# Shaping an antibody against a GIY-YIG nuclease

The starting design is an antibody Fv whose loops lie across helices, strands and loops of its target, a GIY-YIG nuclease superfamily protein from Planctomycetota. Every structure and every effect on binding described here is computed, not measured.

Target: MTIAADSSSSNPPSPDPPGDDPPASPWFVYMLRCDDDSLYTGVTTDLERRCGQHNKGSASRYTRSRLPVVLVYQEEQADRSAALKRELRIKALTRRQKESLIRPAE

Starting design: VH: QVQLVQSGAEVKKPGASVKVSCKASGYTFTSYEMNWVRQAPRQGLEWMGMINPNIRFTRYAQKFKDRVTMTRDTSTSTVYMELSSLRSEDTAVYYCARLLGIRSEFYLDYWGQGTLVTVSS VL: DIVMTQTPLSLSVTPGQPASISCRSSESLLNSRGIAFLYWYLHKPGQPPQLLIYLVSNRASGVPDRFSGSGSGTDFTLKISRVEAEDVGVYYCMQMSFESYTFGGGTKVEIK

Modelled complex:
Amino acid sequence: MTIAADSSSSNPPSPDPPGDDPPASPWFVYMLRCDDDSLYTGVTTDLERRCGQHNKGSASRYTRSRLPVVLVYQEEQADRSAALKRELRIKALTRRQKESLIRPAE
Amino acid sequence: QVQLVQSGAEVKKPGASVKVSCKASGYTFTSYEMNWVRQAPRQGLEWMGMINPNIRFTRYAQKFKDRVTMTRDTSTSTVYMELSSLRSEDTAVYYCARLLGIRSEFYLDYWGQGTLVTVSS
Amino acid sequence: DIVMTQTPLSLSVTPGQPASISCRSSESLLNSRGIAFLYWYLHKPGQPPQLLIYLVSNRASGVPDRFSGSGSGTDFTLKISRVEAEDVGVYYCMQMSFESYTFGGGTKVEIK
Repeated sequence: MTIAADSSSSNPPSPDPPGDDPPASPWFVYMLRCDDDSLYTGVTTDLERRCGQHNKGSASRYTRSRLPVVLVYQEEQADRSAALKRELRIKALTRRQKESLIRPAE
Repeated sequence: QVQLVQSGAEVKKPGASVKVSCKASGYTFTSYEMNWVRQAPRQGLEWMGMINPNIRFTRYAQKFKDRVTMTRDTSTSTVYMELSSLRSEDTAVYYCARLLGIRSEFYLDYWGQGTLVTVSS
Repeated sequence: DIVMTQTPLSLSVTPGQPASISCRSSESLLNSRGIAFLYWYLHKPGQPPQLLIYLVSNRASGVPDRFSGSGSGTDFTLKISRVEAEDVGVYYCMQMSFESYTFGGGTKVEIK
């Protein structure tokens, strides 16, 4: 099944700069809560840098029109491939299912 | 209503560490980032860093990055700020402050009462 | 880090007279949506800081309308149309447009 970048971003996940050795940083799948209460899903190796890019309006057309954004979910993945697969699964969730990830049973 | 209650004043010697607590009540603790701001005597306000208590994500001001650790305990709705390798310049009142970040409101809305940390030999 | 420069460092004001405080950032605080995450706080002795103005020009709940904020880009101003005794304290601008939040150096307001 072809993935849909339904977070209103047609750009691929932002890759980290290539290096000579594997990155020491883990891969993260994350969600941002936007100004209009929508949820954006992405991947990165540096959550702090990426959240800053989003709030400057330089990360995604989707979030750029919905600032400010707040990081509300993250999970670590073993490598880039795992992160991309997990991103797709999260994007396919209903809103209620995404909220359950953000606030597990209380 | 919303309250942020901090631990009491501390007196420390140079080189020691201090751990200040901030207990939250009156709201869903894990839904809001917590920030730490300090003020040394005759100095201005200085942001130290933040923690998202749901996911343990932290961000620290560069000045403190090597000496500060922020943690939390969701069972007690408490955030902790630990500052190590204390110097006399770390004498200050330390505040926790909650970030309100919804529906175009993005500011520190509730503040703790402050905790005086005195570093003296 | 973004440097926030406040002027003046102190003000001594006759009650009922206006006061004006300037804040300048080392880089533009505007994002691509035209939002500047610029704030004004009042820090009175013995109390935690109190929010006065958020996002350049919005008064926080309970803040009197004699307080107003303005500015864009790198230059911001807090005005008090008529200073009252309860306005004594240190005023700080603060930016949250970047990942490391920074305060201005403060402006002490006193009554003469």

Numbering runs sequentially along each chain. Binder residues are labelled heavy or light.

Heavy Ile55 rests on target Leu71, Tyr73 and Gln74, and heavy Phe57 on target Leu47, Glu48 and Leu71. Heavy Phe106 and light Phe37 meet target Pro68. Target Asp35 takes hydrogen bonds from heavy Ser104 and a salt bridge from light Arg33. Each mutant is built from, and compared with, the best design so far, called the template.

## Heavy Gly101 to Arg, heavy Glu105 to Arg, light Phe98 to Tyr

Say we make these three changes: gain, loss or no real difference in binding? A predicted gain, and this becomes the template.

Light Phe98 touches target Lys56, whereas the tyrosine lies along the target helix at Glu48, Cys51, Gly52 and Asn55. Heavy Gly101 only grazes target Val70. The arginine contacts target Val70 and Arg33, despite the latter's like charge, and hydrogen-bonds to the target's Cys34 backbone. Heavy position 105 has no steady contact before or after. Broader coverage may explain the gain, but no change can be credited alone.

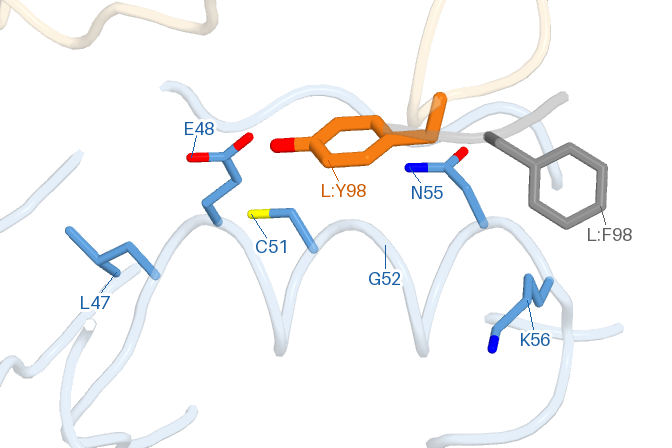
Light Phe98 (gray) to Tyr (orange), with target residues including Glu48, Cys51, Asn55 and Lys56 in blue. In every panel, a dashed line is a polar contact in that particular model; a bond that most other predictions lack is treated as absent in the text.

## Heavy Leu99 to Ala, heavy Ser104 to Ala

True or false: this mutant binds less tightly than the template. False; it is predicted to bind more tightly, and both changes are kept.

Heavy Ser104 by now only brushes target Asp35. Alanine instead settles against target Pro68, Val69 and Val70, a nonpolar patch that plausibly suits a methyl group. Heavy Ile55 gains a backbone hydrogen bond to target Gln74. Neither residue at heavy 99 makes a lasting contact, though an indirect effect is possible.

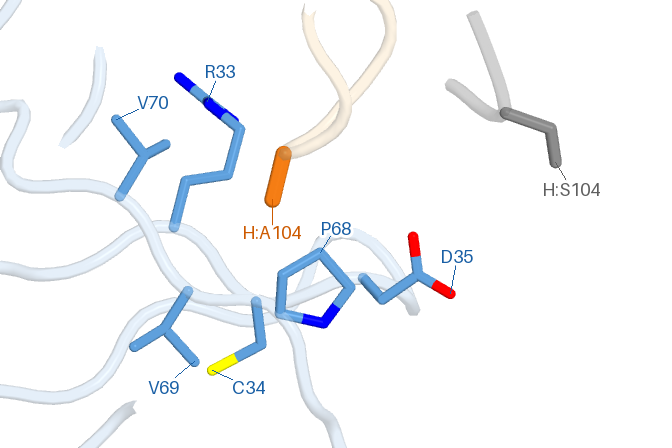
Heavy Ser104 to Ala near target Asp35, Pro68, Val69 and Val70, with the old binder overlaid on the new pose.

## Heavy Thr30 to Leu, light Arg33 to Trp

What do these changes do to the interaction? They loosen it greatly in the prediction, so the template stays.

Light Arg33 pairs with target Asp35 and hydrogen-bonds to the target's Leu67 backbone, while heavy Thr30 hardly reaches target Pro104. The mutant cannot be placed reliably, but tryptophan has no charge to sustain the salt bridge, a likely cost.

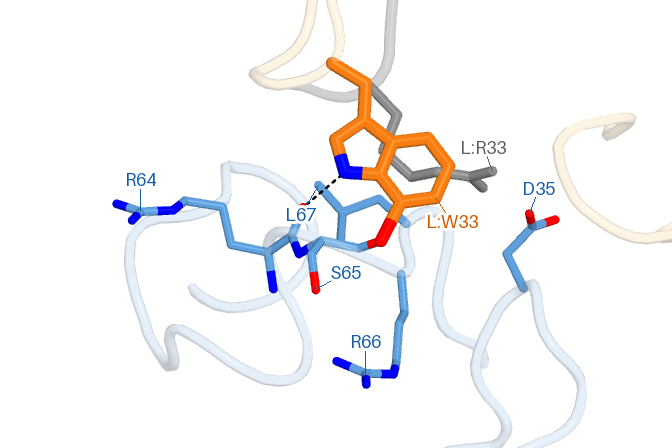
Light Arg33 to Trp, with target Asp35 and Arg64 through Leu67.

## Heavy Ala104 to Arg, heavy Arg105 to Asn

Suppose we build this pair in: does binding rise, fall or hold? It is predicted to fall sharply, and the pair is dropped.

In the template, heavy Arg105 now forms a salt bridge with target Asp35 and touches target Pro68; asparagine does neither. Heavy Arg104 takes over the bridge but gives up alanine's nonpolar contacts. Moving the charge apparently cannot repay those losses.

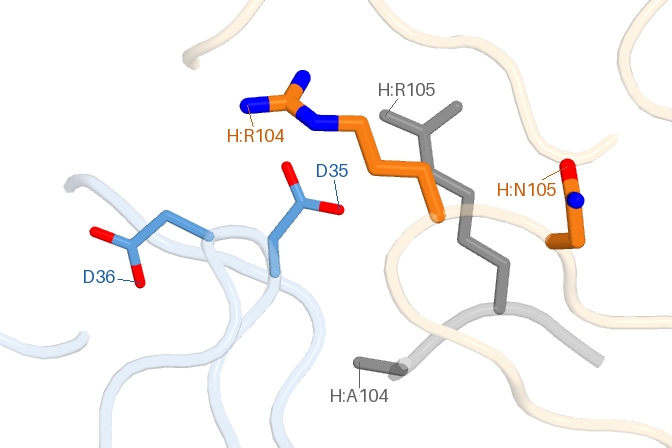
Heavy Ala104 to Arg and Arg105 to Asn near target Asp35 and Asp36, with the old binder overlaid on the new pose.

## Heavy Ile55 to Val, light Phe37 to Met

True or false: these changes weaken binding. True; predicted binding is far weaker, and neither is kept.

Heavy Ile55 lies against target Leu71 and Val72, with its backbone bonded to target Gln74. The shorter valine merely touches that glutamine. Light Met37 still meets target Pro68, but without an aromatic ring, a good partner for proline. Either loss could matter.

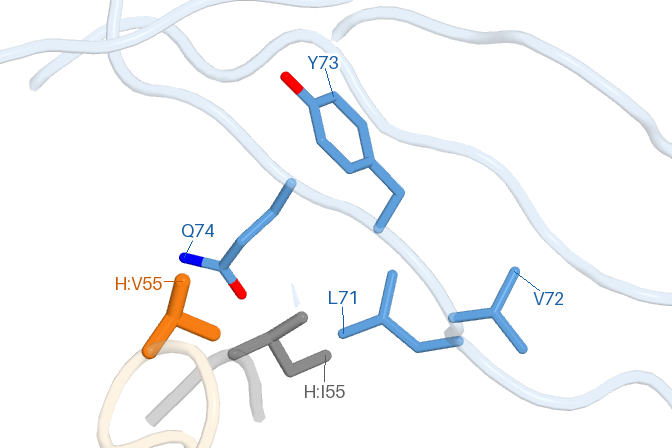
Heavy Ile55 to Val, with target Leu71 through Gln74.

## Heavy Thr28 to His, heavy Ile55 to Tyr

How does the interaction respond to this pair? The modelled interaction becomes much looser, and the template stands.

Heavy Thr28 only skims target Glu106, so suspicion falls on heavy 55, where tyrosine may be too bulky for isoleucine's place on the strand. With no dependable pose, that remains an inference.

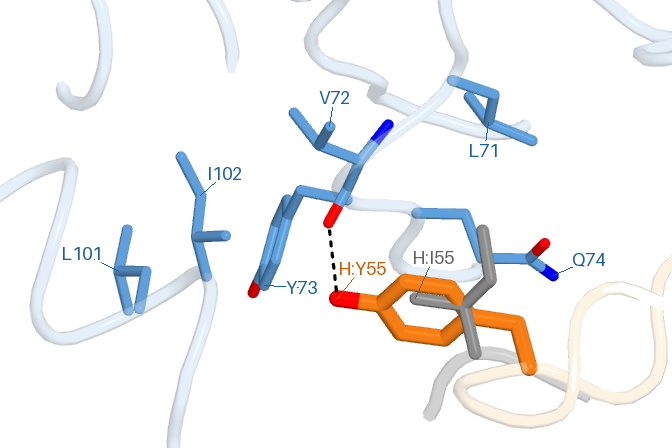
Heavy Ile55 to Tyr, with target Leu71 through Gln74, Leu101 and Ile102.

## Heavy Ile55 to Ala, heavy Ala104 to Lys, light Tyr98 to Phe

Say we introduce all three: gain, loss or little difference? A large predicted loss, and none is retained.

The mutant's position is uncertain. It shortens the side chain on target Leu71, puts a charge where alanine meets target Pro68, and removes a hydroxyl from the ring beside target Asn55. These effects cannot be separated.

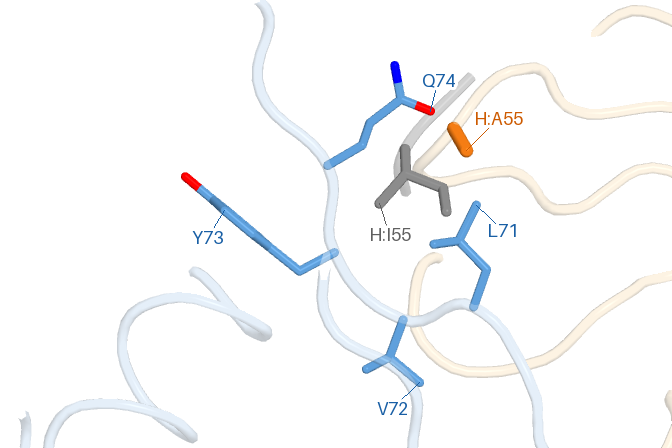
Heavy Ile55 to Ala, with target Leu71 through Gln74.

## Heavy Ile55 to Val, heavy Ala104 to Lys

True or false: this mutant holds the target less tightly. True, far less tightly by prediction, so it is set aside.

No trustworthy pose emerges. Valine may again fall short of target Leu71 and Val72, and a long, charged lysine seems ill suited to alanine's nonpolar patch.

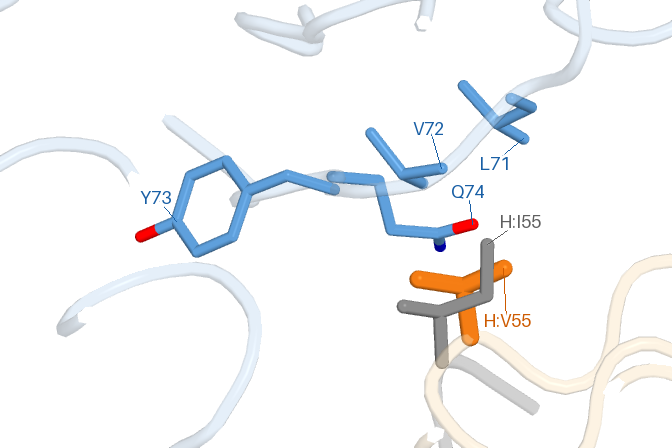
Heavy Ile55 to Val beside target Leu71, Val72, Tyr73 and Gln74.

## Heavy Arg103 to Tyr, light Tyr98 to Lys

What happens to the interaction here? It is predicted to loosen severely, and the template remains.

Heavy Arg103 hovers by the target's acidic Asp35, Asp36 and Asp37, while light Tyr98 covers target Cys51, Gly52 and Asn55. The mutant has no reliable placement, but losing either the complementary charge or the flat ring could hurt.

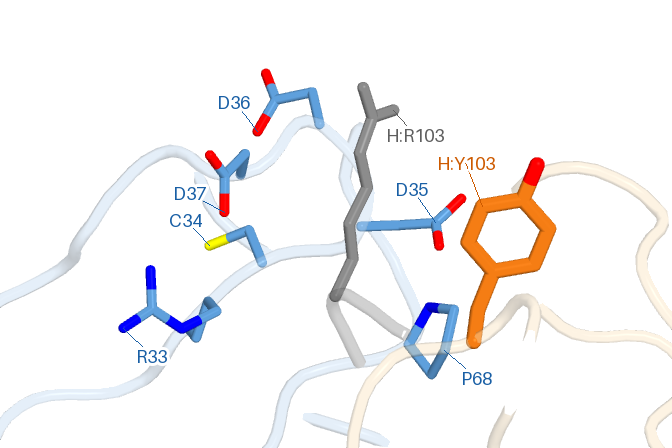
Heavy Arg103 to Tyr, overlaid on the template's pose, with target Arg33 through Asp37 and Pro68.

## Heavy Ala104 to Arg, light Ser32 to Ile

Suppose we make both changes: is binding stronger, weaker or similar? Much weaker in the prediction, so the mutant is discarded.

Heavy Arg104 again trades the nonpolar patch for a salt bridge with target Asp35, and heavy Phe106 loses target Val70. Light Ile32 replaces serine's hydrogen bond to the target's Arg64 backbone with packing against that residue. The lost heavy-chain packing is a plausible cause.

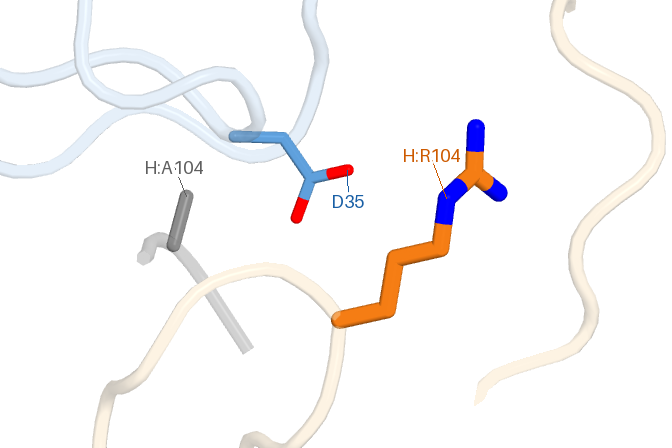
Heavy Ala104 to Arg near target Asp35, with the old binder overlaid on the new pose.

## Heavy Asn54 to Arg, heavy Arg103 to Gly

True or false: this pair reduces affinity. True; computed affinity drops, and the template is unchanged.

Heavy Asn54 hydrogen-bonds to the target's Ile102 backbone and touches target Pro104. Arginine instead sits against target Arg103, where like charges may repel. Heavy Gly103 removes a positive charge near the acidic loop, and heavy Phe106 leaves target Val70.

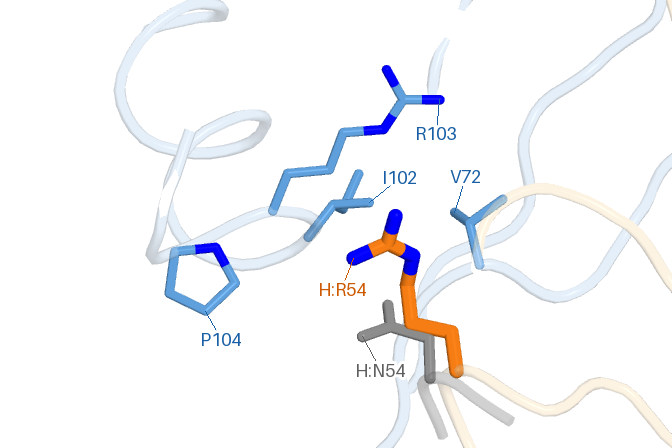
Heavy Asn54 to Arg, with target Val72, Ile102, Arg103 and Pro104.

## Heavy Ile55 to Leu, heavy Arg103 to Gly, heavy Ala104 to Pro

What does this trio do to the interaction? It greatly loosens the predicted interaction and is not adopted.

Heavy Leu55 spans target Leu71 through Gln74 but lacks the backbone hydrogen bond. Heavy Gly103 and Pro104 only graze target Asp35, and alanine's packing is gone. New light-chain contacts with target Asp35, Asp36 and Ser65 apparently do not compensate.

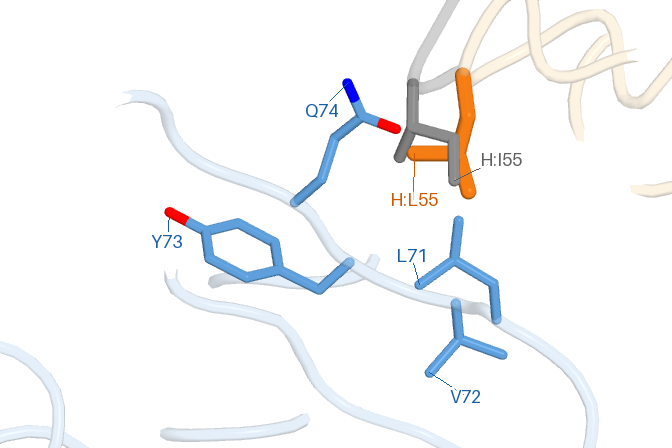
Heavy Ile55 to Leu, with target Leu71 through Gln74.

## Heavy Tyr107 to Leu, light Ser32 to Ile

Say we engineer these two in: gain, loss or no real difference? A large predicted gain, making this the template.

Light Ile32 gives up serine's hydrogen bond to lie against target Arg64 and Leu67, whose hydrocarbon portions should suit it. Heavy 107 has no steady contact as either residue, so contacts do not explain any share it has. Light Ile32 also appears in the much weaker mutant with heavy Arg104, suggesting that the arginine does the damage there, that heavy Leu107 matters here, or both.

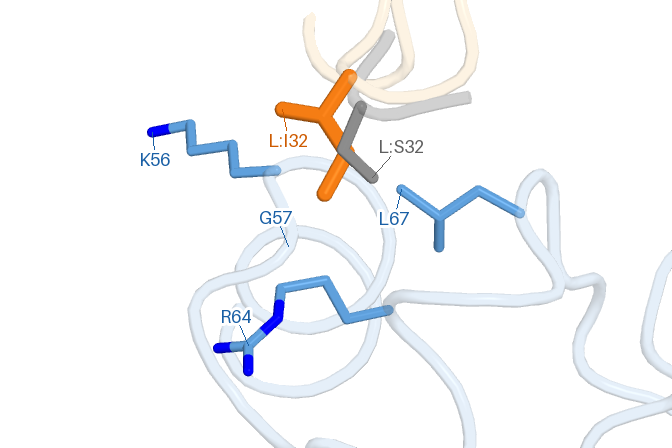
Light Ser32 to Ile, with target Lys56, Gly57, Arg64 and Leu67.

## Heavy Ile55 to Leu, light Ile32 to Pro, light Glu99 to Asp

True or false: this mutant binds less tightly than the new template. True, as modelled, so it is not kept.

Heavy Leu55 again stays on the strand without the bond to target Gln74. Light Pro32 retains target Leu67 but exchanges target Arg64 for Ser65. Light Glu99 forms a salt bridge with target Lys56, whereas aspartate, perhaps too short, hydrogen-bonds to target Asn55.

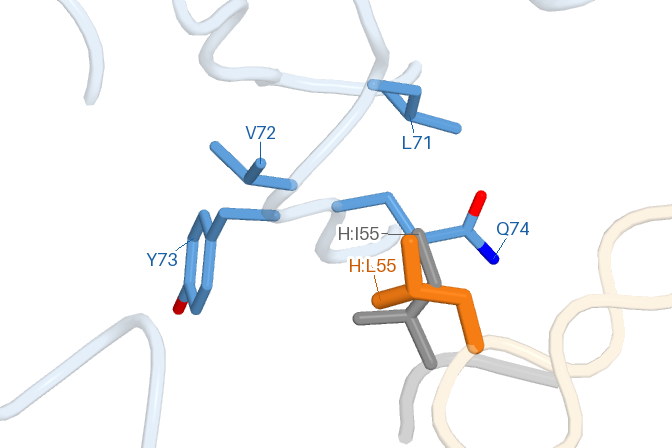
Heavy Ile55 to Leu beside target Leu71, Val72, Tyr73 and Gln74.

## Heavy Ile55 to Met, heavy Ala104 to Ile, light Tyr98 to His

How do these changes affect the interaction? It is expected to be far looser, and the template stays.

Contacts with the target's Leu71 strand, Pro68 patch and Cys51 helix are all at stake, and no convincing pose results. Isoleucine may be too large for heavy 104 despite being nonpolar, but the other changes could equally be responsible.

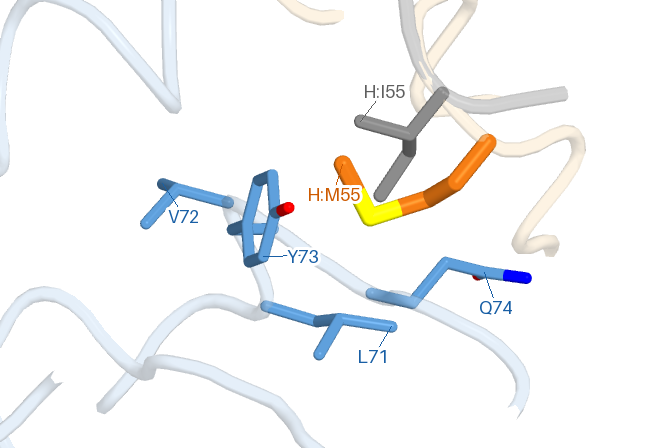
Heavy Ile55 to Met, with target Leu71 through Gln74.

## Heavy Phe57 to Asp, heavy Thr58 to Ala

Suppose we change these neighbours: does binding improve, decline or hold? Predicted binding declines steeply, and both are dropped.

Heavy Phe57 covers target Leu47, Glu48 and Leu71, while heavy Thr58 scarcely meets target Glu48. The mutant's pose is unresolved, but aspartate would put a negative charge beside two leucines and a glutamate, probably a poor match.

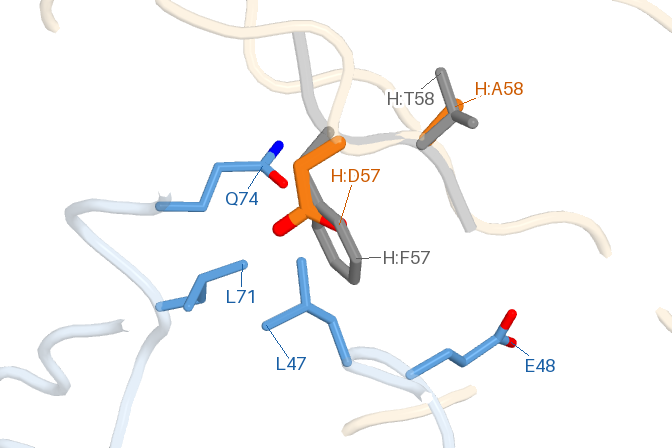
Heavy Phe57 to Asp and Thr58 to Ala, overlaid on the template's pose, with target Leu47, Glu48, Leu71 and Gln74.

## Heavy Phe57 to Ser, light Arg33 to Tyr

True or false: this pair weakens binding. True; the predicted loss is large, and the template stands.

The complex cannot be modelled with confidence. Serine is probably too small to cover target Leu47 and Leu71, and tyrosine cannot replace the salt bridge to target Asp35.

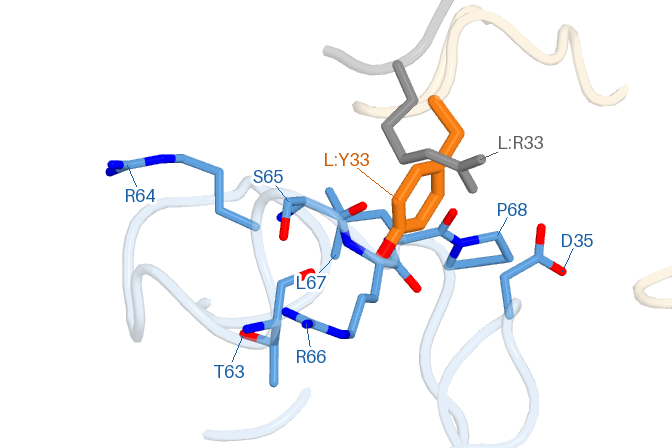
Light Arg33 to Tyr, overlaid on the template's pose, with target Asp35 and Thr63 through Pro68.

## What this target wants from a binder

The best design carries heavy Leu99 to Ala, Gly101 to Arg, Ser104 to Ala, Glu105 to Arg and Tyr107 to Leu, plus light Ser32 to Ile and Phe98 to Tyr. Its interface is confidently modelled, and it is predicted to bind far better than the start.

Final design: VH: QVQLVQSGAEVKKPGASVKVSCKASGYTFTSYEMNWVRQAPRQGLEWMGMINPNIRFTRYAQKFKDRVTMTRDTSTSTVYMELSSLRSEDTAVYYCARALRIRARFLLDYWGQGTLVTVSS VL: DIVMTQTPLSLSVTPGQPASISCRSSESLLNIRGIAFLYWYLHKPGQPPQLLIYLVSNRASGVPDRFSGSGSGTDFTLKISRVEAEDVGVYYCMQMSYESYTFGGGTKVEIK

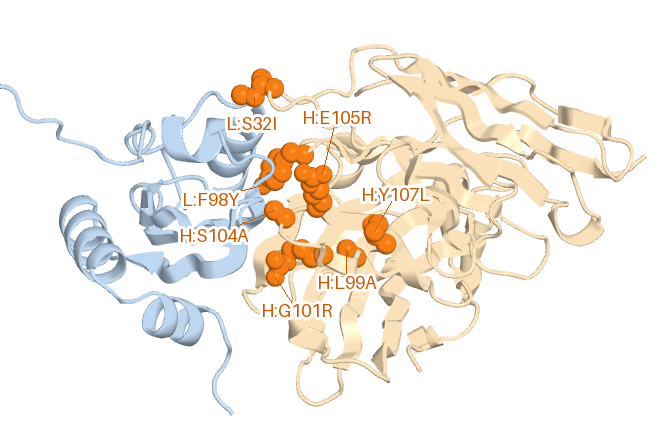
The final complex, with the target pale blue, the binder pale orange and side chains that differ from the start as orange spheres.

Because the changes always come in groups, preferences at single positions are inferences. The predictions favor closely fitted nonpolar side chains: heavy Ile55 and Phe57 around target Leu71, a small heavy Ala104 at target Pro68 and Val69, and light Ile32 at target Arg64 and Leu67. Aromatic rings complete the packing, with heavy Phe106 on target Val70, light Phe37 on target Pro68 and light Tyr98 along the target's Cys51 helix.

They also favor positive charge around target Asp35, supplied by light Arg33 and heavy Arg103 and Arg105. Light Glu99 pairs with target Lys56, heavy Lys65 pairs with target Glu48, and heavy Asn54 bonds to the target's Ile102 backbone.

The predictions argue against replacing heavy Ile55, even with valine or leucine, and against bulk or proline at heavy 104. They likewise disfavor small polar residues at heavy 57, aromatics at light 33, and a positive charge at heavy 54 facing target Arg103.